Mutational analysis of a nanobody against an S4 domain protein

The target is an RNA-binding S4 domain-containing protein from Hyphomicrobiales.

Target sequence: MNSGENRQRLDKWLWHARIIKTRTGAAQFIIQGHVRVNSKRVEQSAKPVGAGDVLTIAFHNRVVVLEVLACADRRGPYAEATKLYRLIEGRLGPSLETPESPD

Starting nanobody, numbered sequentially along the chain: EVQLVESGGGLVQPGGSLRLSCAASDYTSSIFGMGWYRQAPGKGREFVAAISRRGNTAYADSVKGRFTISRDNSKNTVYLQMNSLRAEDTAVYYCAAYSWDRGFKTYWGQGTQVTVSS

Co-folded model of the target and the binder:
Amino acid sequence: MNSGENRQRLDKWLWHARIIKTRTGAAQFIIQGHVRVNSKRVEQSAKPVGAGDVLTIAFHNRVVVLEVLACADRRGPYAEATKLYRLIEGRLGPSLETPESPD
Amino acid sequence: EVQLVESGGGLVQPGGSLRLSCAASDYTSSIFGMGWYRQAPGKGREFVAAISRRGNTAYADSVKGRFTISRDNSKNTVYLQMNSLRAEDTAVYYCAAYSWDRGFKTYWGQGTQVTVSS
């Protein structure tokens, strides 16, 4: 597992780690206030994150907590992506985001 | 309850410009950001641009470099400056406000029509 950077933009990291399907979708999710880094809600999609940071991600029907383990230099296959984090709470599934849907 | 009022839509020729406005009423302290979405006939609602409370922005790839989201000093009004308009930008444009008062909610305006004649 190769890390291309010590820290990486939050929107890029979420996309590389396959947490969110597109980089634009990740940026939208962050601007909407769905993501906390180390318990603080983040508004900057460019917020740098790296190993040891804890992300709290509020999807429309569940909350996921994960620890960043590494930053990748590309959006690789699922097997590489899952090595970039440790899941602390909740679960990840096929429907990871719906940024424009009303409840 | 947040009420959103859009304005500025209309008919424009390709290459032209429009400026959309959206005024949010009532509960500005609970709003974490605002954005614009669009929906063309027969298609789903598509993200266009968003701006956070502190002014951080995000854009859909299809509009980067042509559209600019901004807001006024009161933070109650958001604007979408649309330049170099194309036929594929024809849609109903919806303003959205993002709130985290008791969980995440999106408030929607009624929409304003933008038509780019081809």
């Amino acid at each position: 597992m190769n890390s291309g950077e010590n820290r990486q933009r939050l929107d890029k990291w979420l996309w590389h780690a396959r947490i969110i399907k597109t980089r634009t979708g990740a940026a939208q999710f962050i601007i909407q206030g769905h993501v906390r880094v180390n318990s603080k809600r983040v508004e900057q999609s460019a917020k740098p994150v790296g190993a040891g940071d804890v992300l709290t991600i509020a999807f429309h029907n569940r909350v996921v907590v994960l620890e960043v383990l590494a930053c990748a230099d590309r959006r690789g296959p699922y097997a590489e992506a899952t090595k970039l984090y440790r899941l602390i709470e909740g679960r990840l599934g096929p429907s990871l985001e719906t940024p424009e849907s009303p409840d | 309850e947040v009420q959103l009022v859009e304005s500025g839509g209309g008919l424009v020729q390709p290459g032209g410009s429009l400026r959309l406005s959206c005024a949010a009423s009532d509960y500005t302290s609970s709003i974490f950001g605002m954005g614009w979405y669009r929906q063309a006939p027969g298609k789903g609602r598509e993200f266009v641009a968003a701006i956070s409370r502190r002014g951080n922005t995000a854009y859909a790839d299809s509009v980067k470099g042509r559209f600019t989201i901004s807001r006024d000093n009161s933070k109650n009004t958001v604007y979408l400056q649309m330049n170099s308009l194309r036929a594929e930008d024809t849609a109903v444009y919806y303003c959205a406000a993002y709130s985290w008062d008791r969980g995440f909610k999106t408030y929607w305006g009624q929409g304003t029509q933008v038509t780019v004649s081809s």

All structures and binding outcomes here are computed, with no measured affinities behind them.

1. The first mutant is Ser52→Asn/Tyr98→Trp/Trp100→His. In CDR2, Ser52 touches target Ile31 and hydrogen-bonds to Glu43; in CDR3, Tyr98 rests on target Gln32, while Trp100 bonds to the Gln32 backbone and covers Gly33, His34, Arg41 and Ala58. Predicted binding improves, and this becomes the working design. Asn52 bonds to the backbone of target Ile31 and Glu43, Trp98 stays on Gln32, and His100 keeps the backbone bond while adding one to Arg41. Binder Arg53 also gains a salt bridge to target Glu43. The added polar contacts probably outweigh some lost packing, though no mutation can be credited alone.

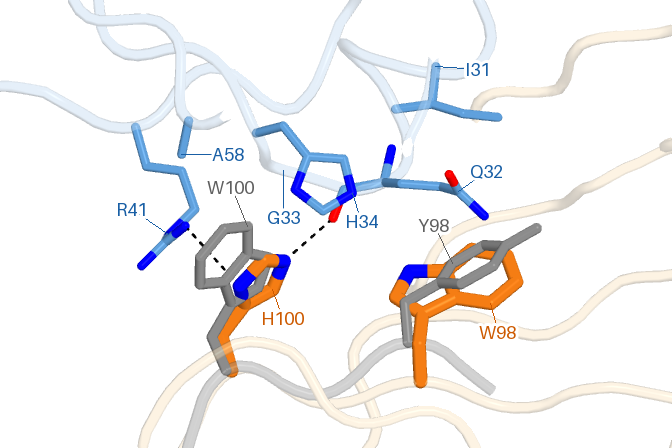
Trp100→His and Tyr98→Trp near target Gln32, Gly33 and Arg41, with old side chains gray, new ones orange and target residues blue. Here and below, any dashes link polar atoms that lie close in one sampled model; a bond that most other predictions lack is treated as absent in the text.

2. Consider Asn56→Arg/Thr57→Asp/Phe104→Ile. Asn56 lies against target Ile31 and Gln44 and bonds to the Glu43 backbone, Thr57 grazes Ile31, and CDR3's Phe104 rests on His34. The mutant is predicted to bind far worse. It has no reliable placement, so contacts cannot explain the loss, although giving up an aromatic partner for target His34 may contribute.

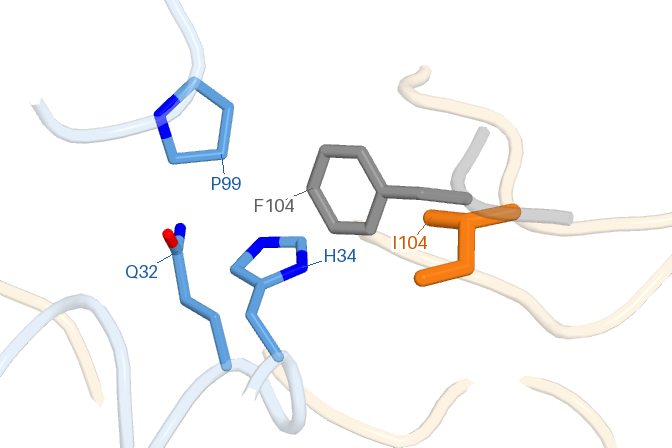
Phe104→Ile, overlaid on the earlier pose, near target Gln32 and His34.

3. His100→Trp/Gly103→Ser/Thr106→Val alters CDR3, where His100 bonds to target Gln32 and Arg41, Gly103 has no steady partner, and Thr106 touches Pro102. A much weaker complex is expected, and no dependable structure emerges. Tryptophan lacks histidine's acceptor nitrogen for target Arg41, a possible cost, though the starting design accommodates it.

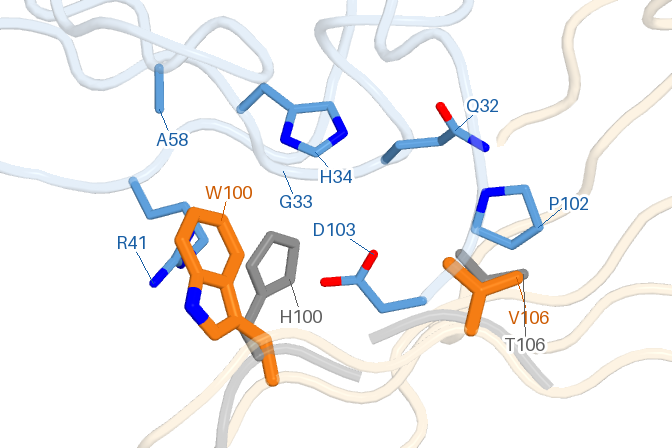
His100→Trp and Thr106→Val, overlaid on the earlier pose, near target Gln32, Arg41 and Pro102.

4. In Phe32→Asp/Ala50→Val/Phe104→Tyr, the original Phe32 of CDR1 spans target Gln32, Gly33, Arg41 and Glu43, Ala50 skims Ile31, and Phe104 meets His34. Predicted binding falls far below the working design's. The nanobody docks differently, with Val50 on target Ile88, Tyr104 on Arg86 and Asp32 lacking a stable contact. The mutations together appear to disfavor the original site.

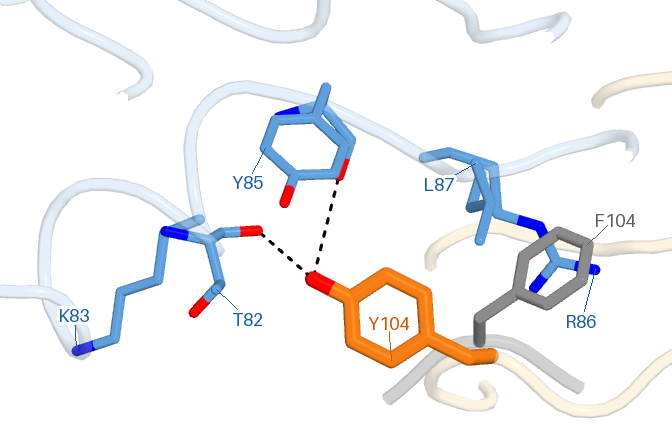
Phe104→Tyr near target Tyr85, Arg86 and Leu87, with the old binder overlaid on the new pose.

5. Phe32→Asn/Asn56→Glu replaces the same CDR1 ring and the CDR2 residue that bonds to the target's Glu43 backbone. The pair is predicted to improve binding and is carried forward. Asn32 only brushes target Glu43, while Glu56 retains the packing on Ile31 and Gln44 without the backbone bond. These contacts do not explain the gain, but they suggest that the ring is dispensable.

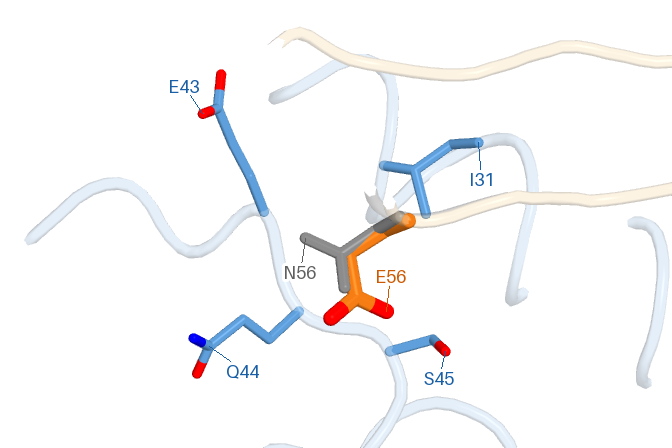
Asn56→Glu near target Ile31, Glu43, Gln44 and Ser45.

6. Asn52→His/Glu56→Lys changes the residue bonded to the backbone of target Ile31 and Glu43 and the one lying across Ile31 and Gln44. The complex is expected to weaken greatly, and its arrangement is uncertain. Histidine may be unable to reproduce the amide's bonds, and lysine, like the earlier arginine, may bring an unsuitable positive charge to position 56.

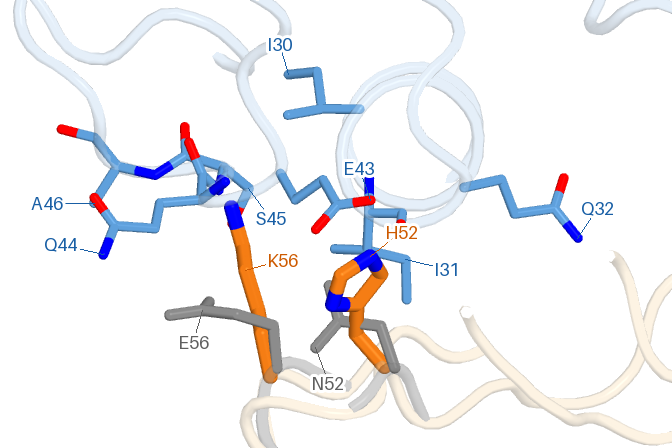
Asn52→His and Glu56→Lys, overlaid on the earlier pose, near target Ile31, Glu43 and Gln44.

7. Asn52→Ser/Glu56→Leu/His100→Trp affects those same CDR2 contacts, along with the histidine bonded to target Gln32 and Arg41. The prediction is for far poorer binding, with no trustworthy pose. Replacing polar groups at both loops may leave too little to orient the nanobody.

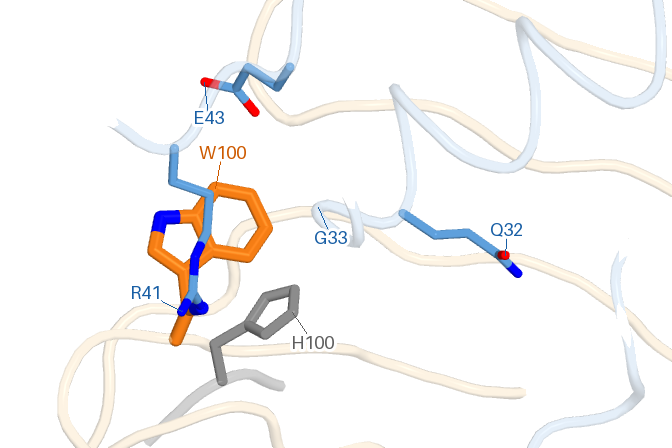
His100→Trp near target Gln32, Gly33 and Arg41.

8. Consider Asn52→Ser/Trp98→Tyr/His100→Trp, which reverses the first mutant's changes at residues contacting target Ile31, Gln32, Gly33, Arg41 and Glu43. Modelled binding is far worse, and the complex cannot be placed with confidence. Since only Asn32 and Glu56 distinguish this sequence from the start, their benefit seems to depend on at least part of the reverted trio.

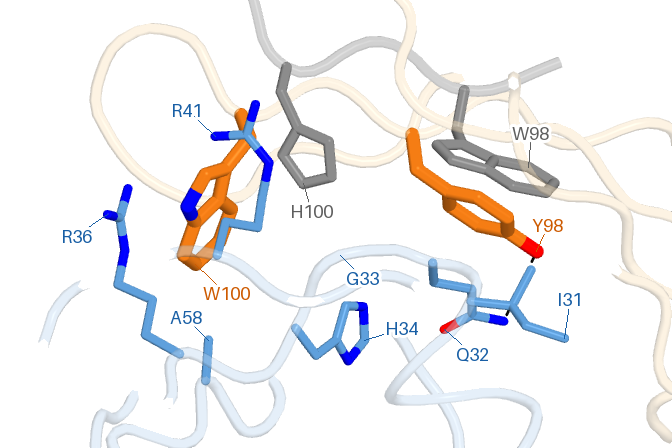
His100→Trp and Trp98→Tyr near target Gln32, His34 and Arg41.

9. In Ala58→Asn/Tyr59→Leu/Phe104→Trp, CDR2's Ala58 sits against Ala27, Gln28 and Ile31 of the target helix, Tyr59 grazes Thr24, and Phe104 contacts His34. A greatly weakened complex is expected. With no settled structure the cause is open, but a polar amide may suit the largely nonpolar patch at target Ala27 and Ile31 poorly.

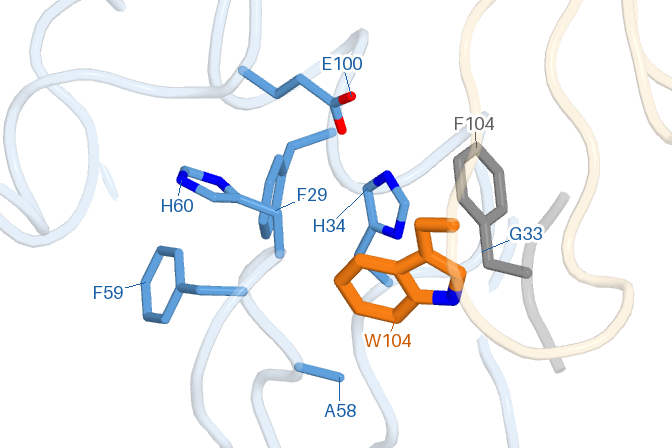
Phe104→Trp near target Gly33, His34 and Phe59.

10. Arg54→Asn/Tyr59→Leu/Phe104→Leu replaces residues that touch target Gln44, Thr24 (faintly) and His34, respectively. Predicted binding drops sharply against the working design. Leu104 still meets target His34 and the Leu59 backbone bonds to Thr24, but Asn54 leaves Gln44 and barely reaches Glu43. Reduced packing at position 54 or the lost ring at 104 could be responsible.

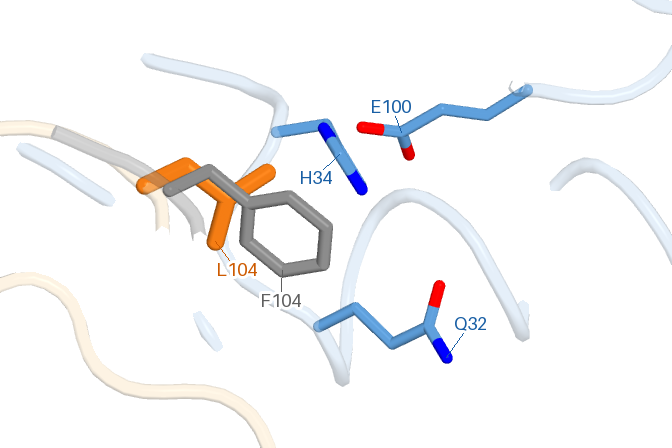
Phe104→Leu near target Gln32, His34 and Glu100.

11. Consider Asn52→Ser/Tyr59→Arg, at the asparagine bonded to the target backbone and the tyrosine skimming target Thr24. This mutant is predicted to bind much less well. Ser52 merely packs on target Glu43, Arg59 finds no steady partner, and binder residues 54, 56 and 58 each shed packing. Losing the asparagine's bonds plausibly loosens CDR2 as a whole.

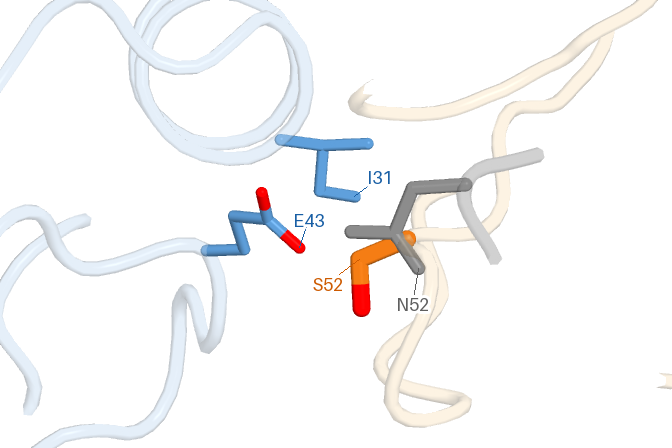
Asn52→Ser near target Ile31 and Glu43.

12. Trp98→Lys/His100→Trp changes the ring resting on target Gln32 and the histidine bonded to that residue's backbone and to Arg41. The complex is expected to be far weaker, and no convincing pose is found. A flexible, charged lysine probably substitutes badly for a flat aromatic face, compounding the loss of histidine.

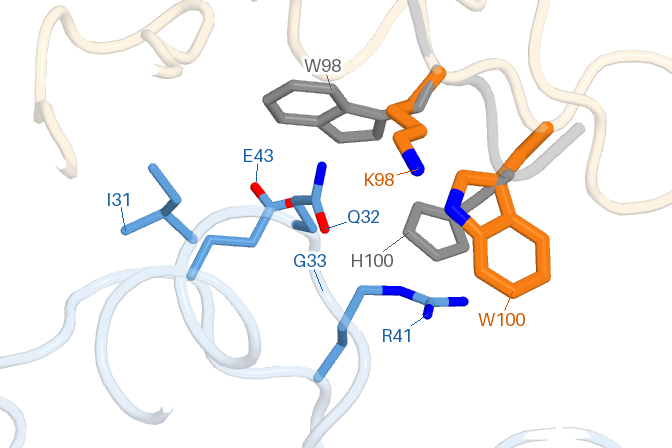
His100→Trp and Trp98→Lys, overlaid on the earlier pose, near target Gln32 and Arg41.

13. Asn52→Phe/Trp98→Glu replaces the amide bonded to target Ile31 and Glu43 and the ring over Gln32. Computed binding is again far below the working design's, with the placement unresolved. Phenylalanine cannot form side-chain hydrogen bonds and glutamate offers little packing surface, so either could account for the result.

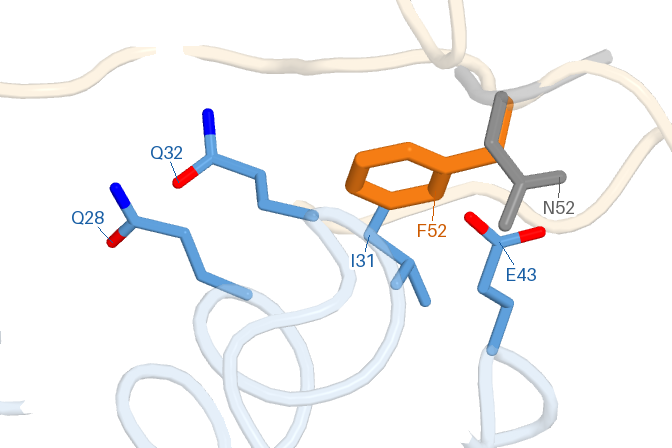
Asn52→Phe, overlaid on the earlier pose, near target Ile31, Gln32 and Glu43.

14. Consider Arg54→Ile/Ala58→Val/Tyr59→Thr. Arg54 touches target Gln44, Ala58 faces Ala27, Gln28 and Ile31, and Tyr59 just reaches Thr24. Binding is predicted to improve, making this the working design. Ile54 packs on both Glu43 and Gln44 of the target, Val58 keeps alanine's partners, and Thr59 remains marginal. The branched nonpolar side chains probably fit the loop and helix more closely, although their effects are not separated.

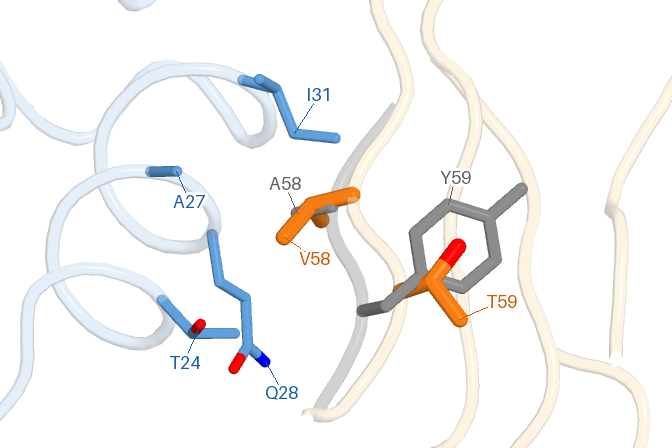
Ala58→Val and Tyr59→Thr near target Thr24, Ala27, Gln28 and Ile31.

15. In Ile51→Pro/Val58→Ile/Thr59→Pro, the outgoing Ile51 and Thr59 lightly contact target Ile31 and Thr24, respectively, and Val58 sits on the helix. A far weaker complex is expected, with no credible docking arrangement. The prolines may distort the strands flanking the CDR2 turn, so isoleucine at 58 cannot be judged by itself.

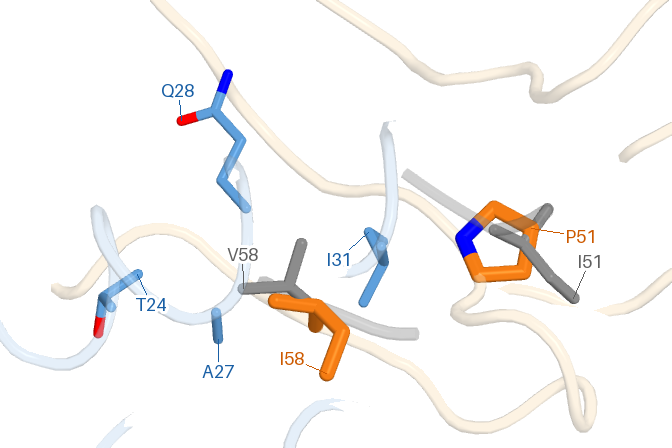
Val58→Ile and Ile51→Pro, overlaid on the earlier pose, near target Ala27, Gln28 and Ile31.

16. Asn52→Ser/Val58→Ala/Trp98→Tyr restores starting residues where the working design bonds to the target backbone, packs on the helix and covers Gln32. Predicted binding weakens greatly. Ser52 bonds to the backbone of target Glu43 but not Ile31, Ala58 loses Ile31, and Tyr98 stays on Gln32. A looser hold on target Ile31 is a likely cause, which His100's new contacts with Gly33 and His34 do not offset.

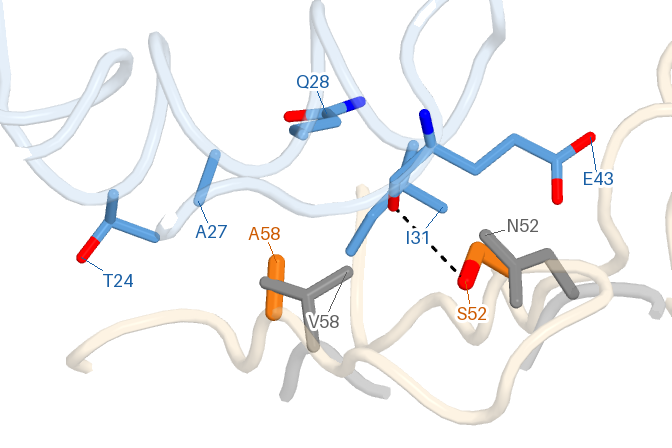
Val58→Ala and Asn52→Ser near target Ala27, Gln28, Ile31 and Glu43.

The best design is mutant 14, which also carries the mutations of mutants 1 and 5. It has a confidently modelled interface and is predicted to bind far better than the start.

Final sequence: EVQLVESGGGLVQPGGSLRLSCAASDYTSSINGMGWYRQAPGKGREFVAAINRIGETVTADSVKGRFTISRDNSKNTVYLQMNSLRAEDTAVYYCAAWSHDRGFKTYWGQGTQVTVSS

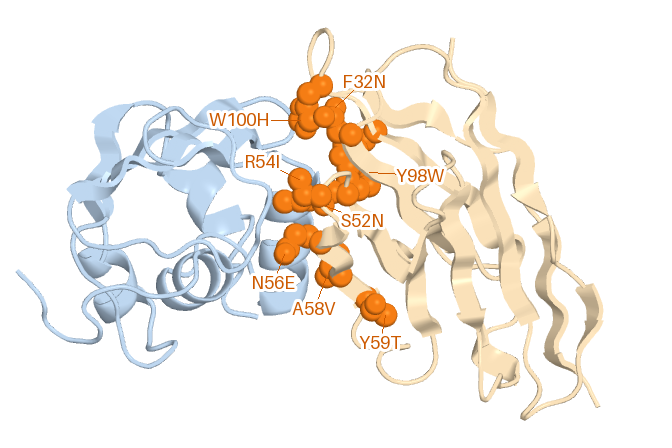
The final complex, with the target pale blue, the binder pale orange and side chains that differ from the start shown as orange spheres.

The predictions favor a binder that grips the target helix from Thr24 to Gln32 and the loop residues Gly33, His34, Arg41 and Glu43 to Ser45. In CDR2 they favor an amide, Asn52, to bond to the backbone of target Ile31 and Glu43, with branched nonpolar Ile54 on Glu43 and Gln44 and compact Val58 on Ala27, Gln28 and Ile31. Binder Glu56 lies across target Ile31 and Gln44 and bonds to the Ser45 backbone. In CDR3 they favor aromatic Trp98 over target Gln32, hydrogen-bonding His100 between the Gln32 backbone and Arg41, and Phe104 against His34. The framework adds Tyr37 and Phe47 at target Gln28, and Asp61 at Thr24.

The predictions disfavor replacing binder Asn52 or Phe104, returning to tryptophan at 100, placing a charge at 98, using a basic residue or leucine at 56, and putting proline in the CDR2 strands. Because every mutant combines several mutations, these preferences are inferences from combinations, and none is established for a single position.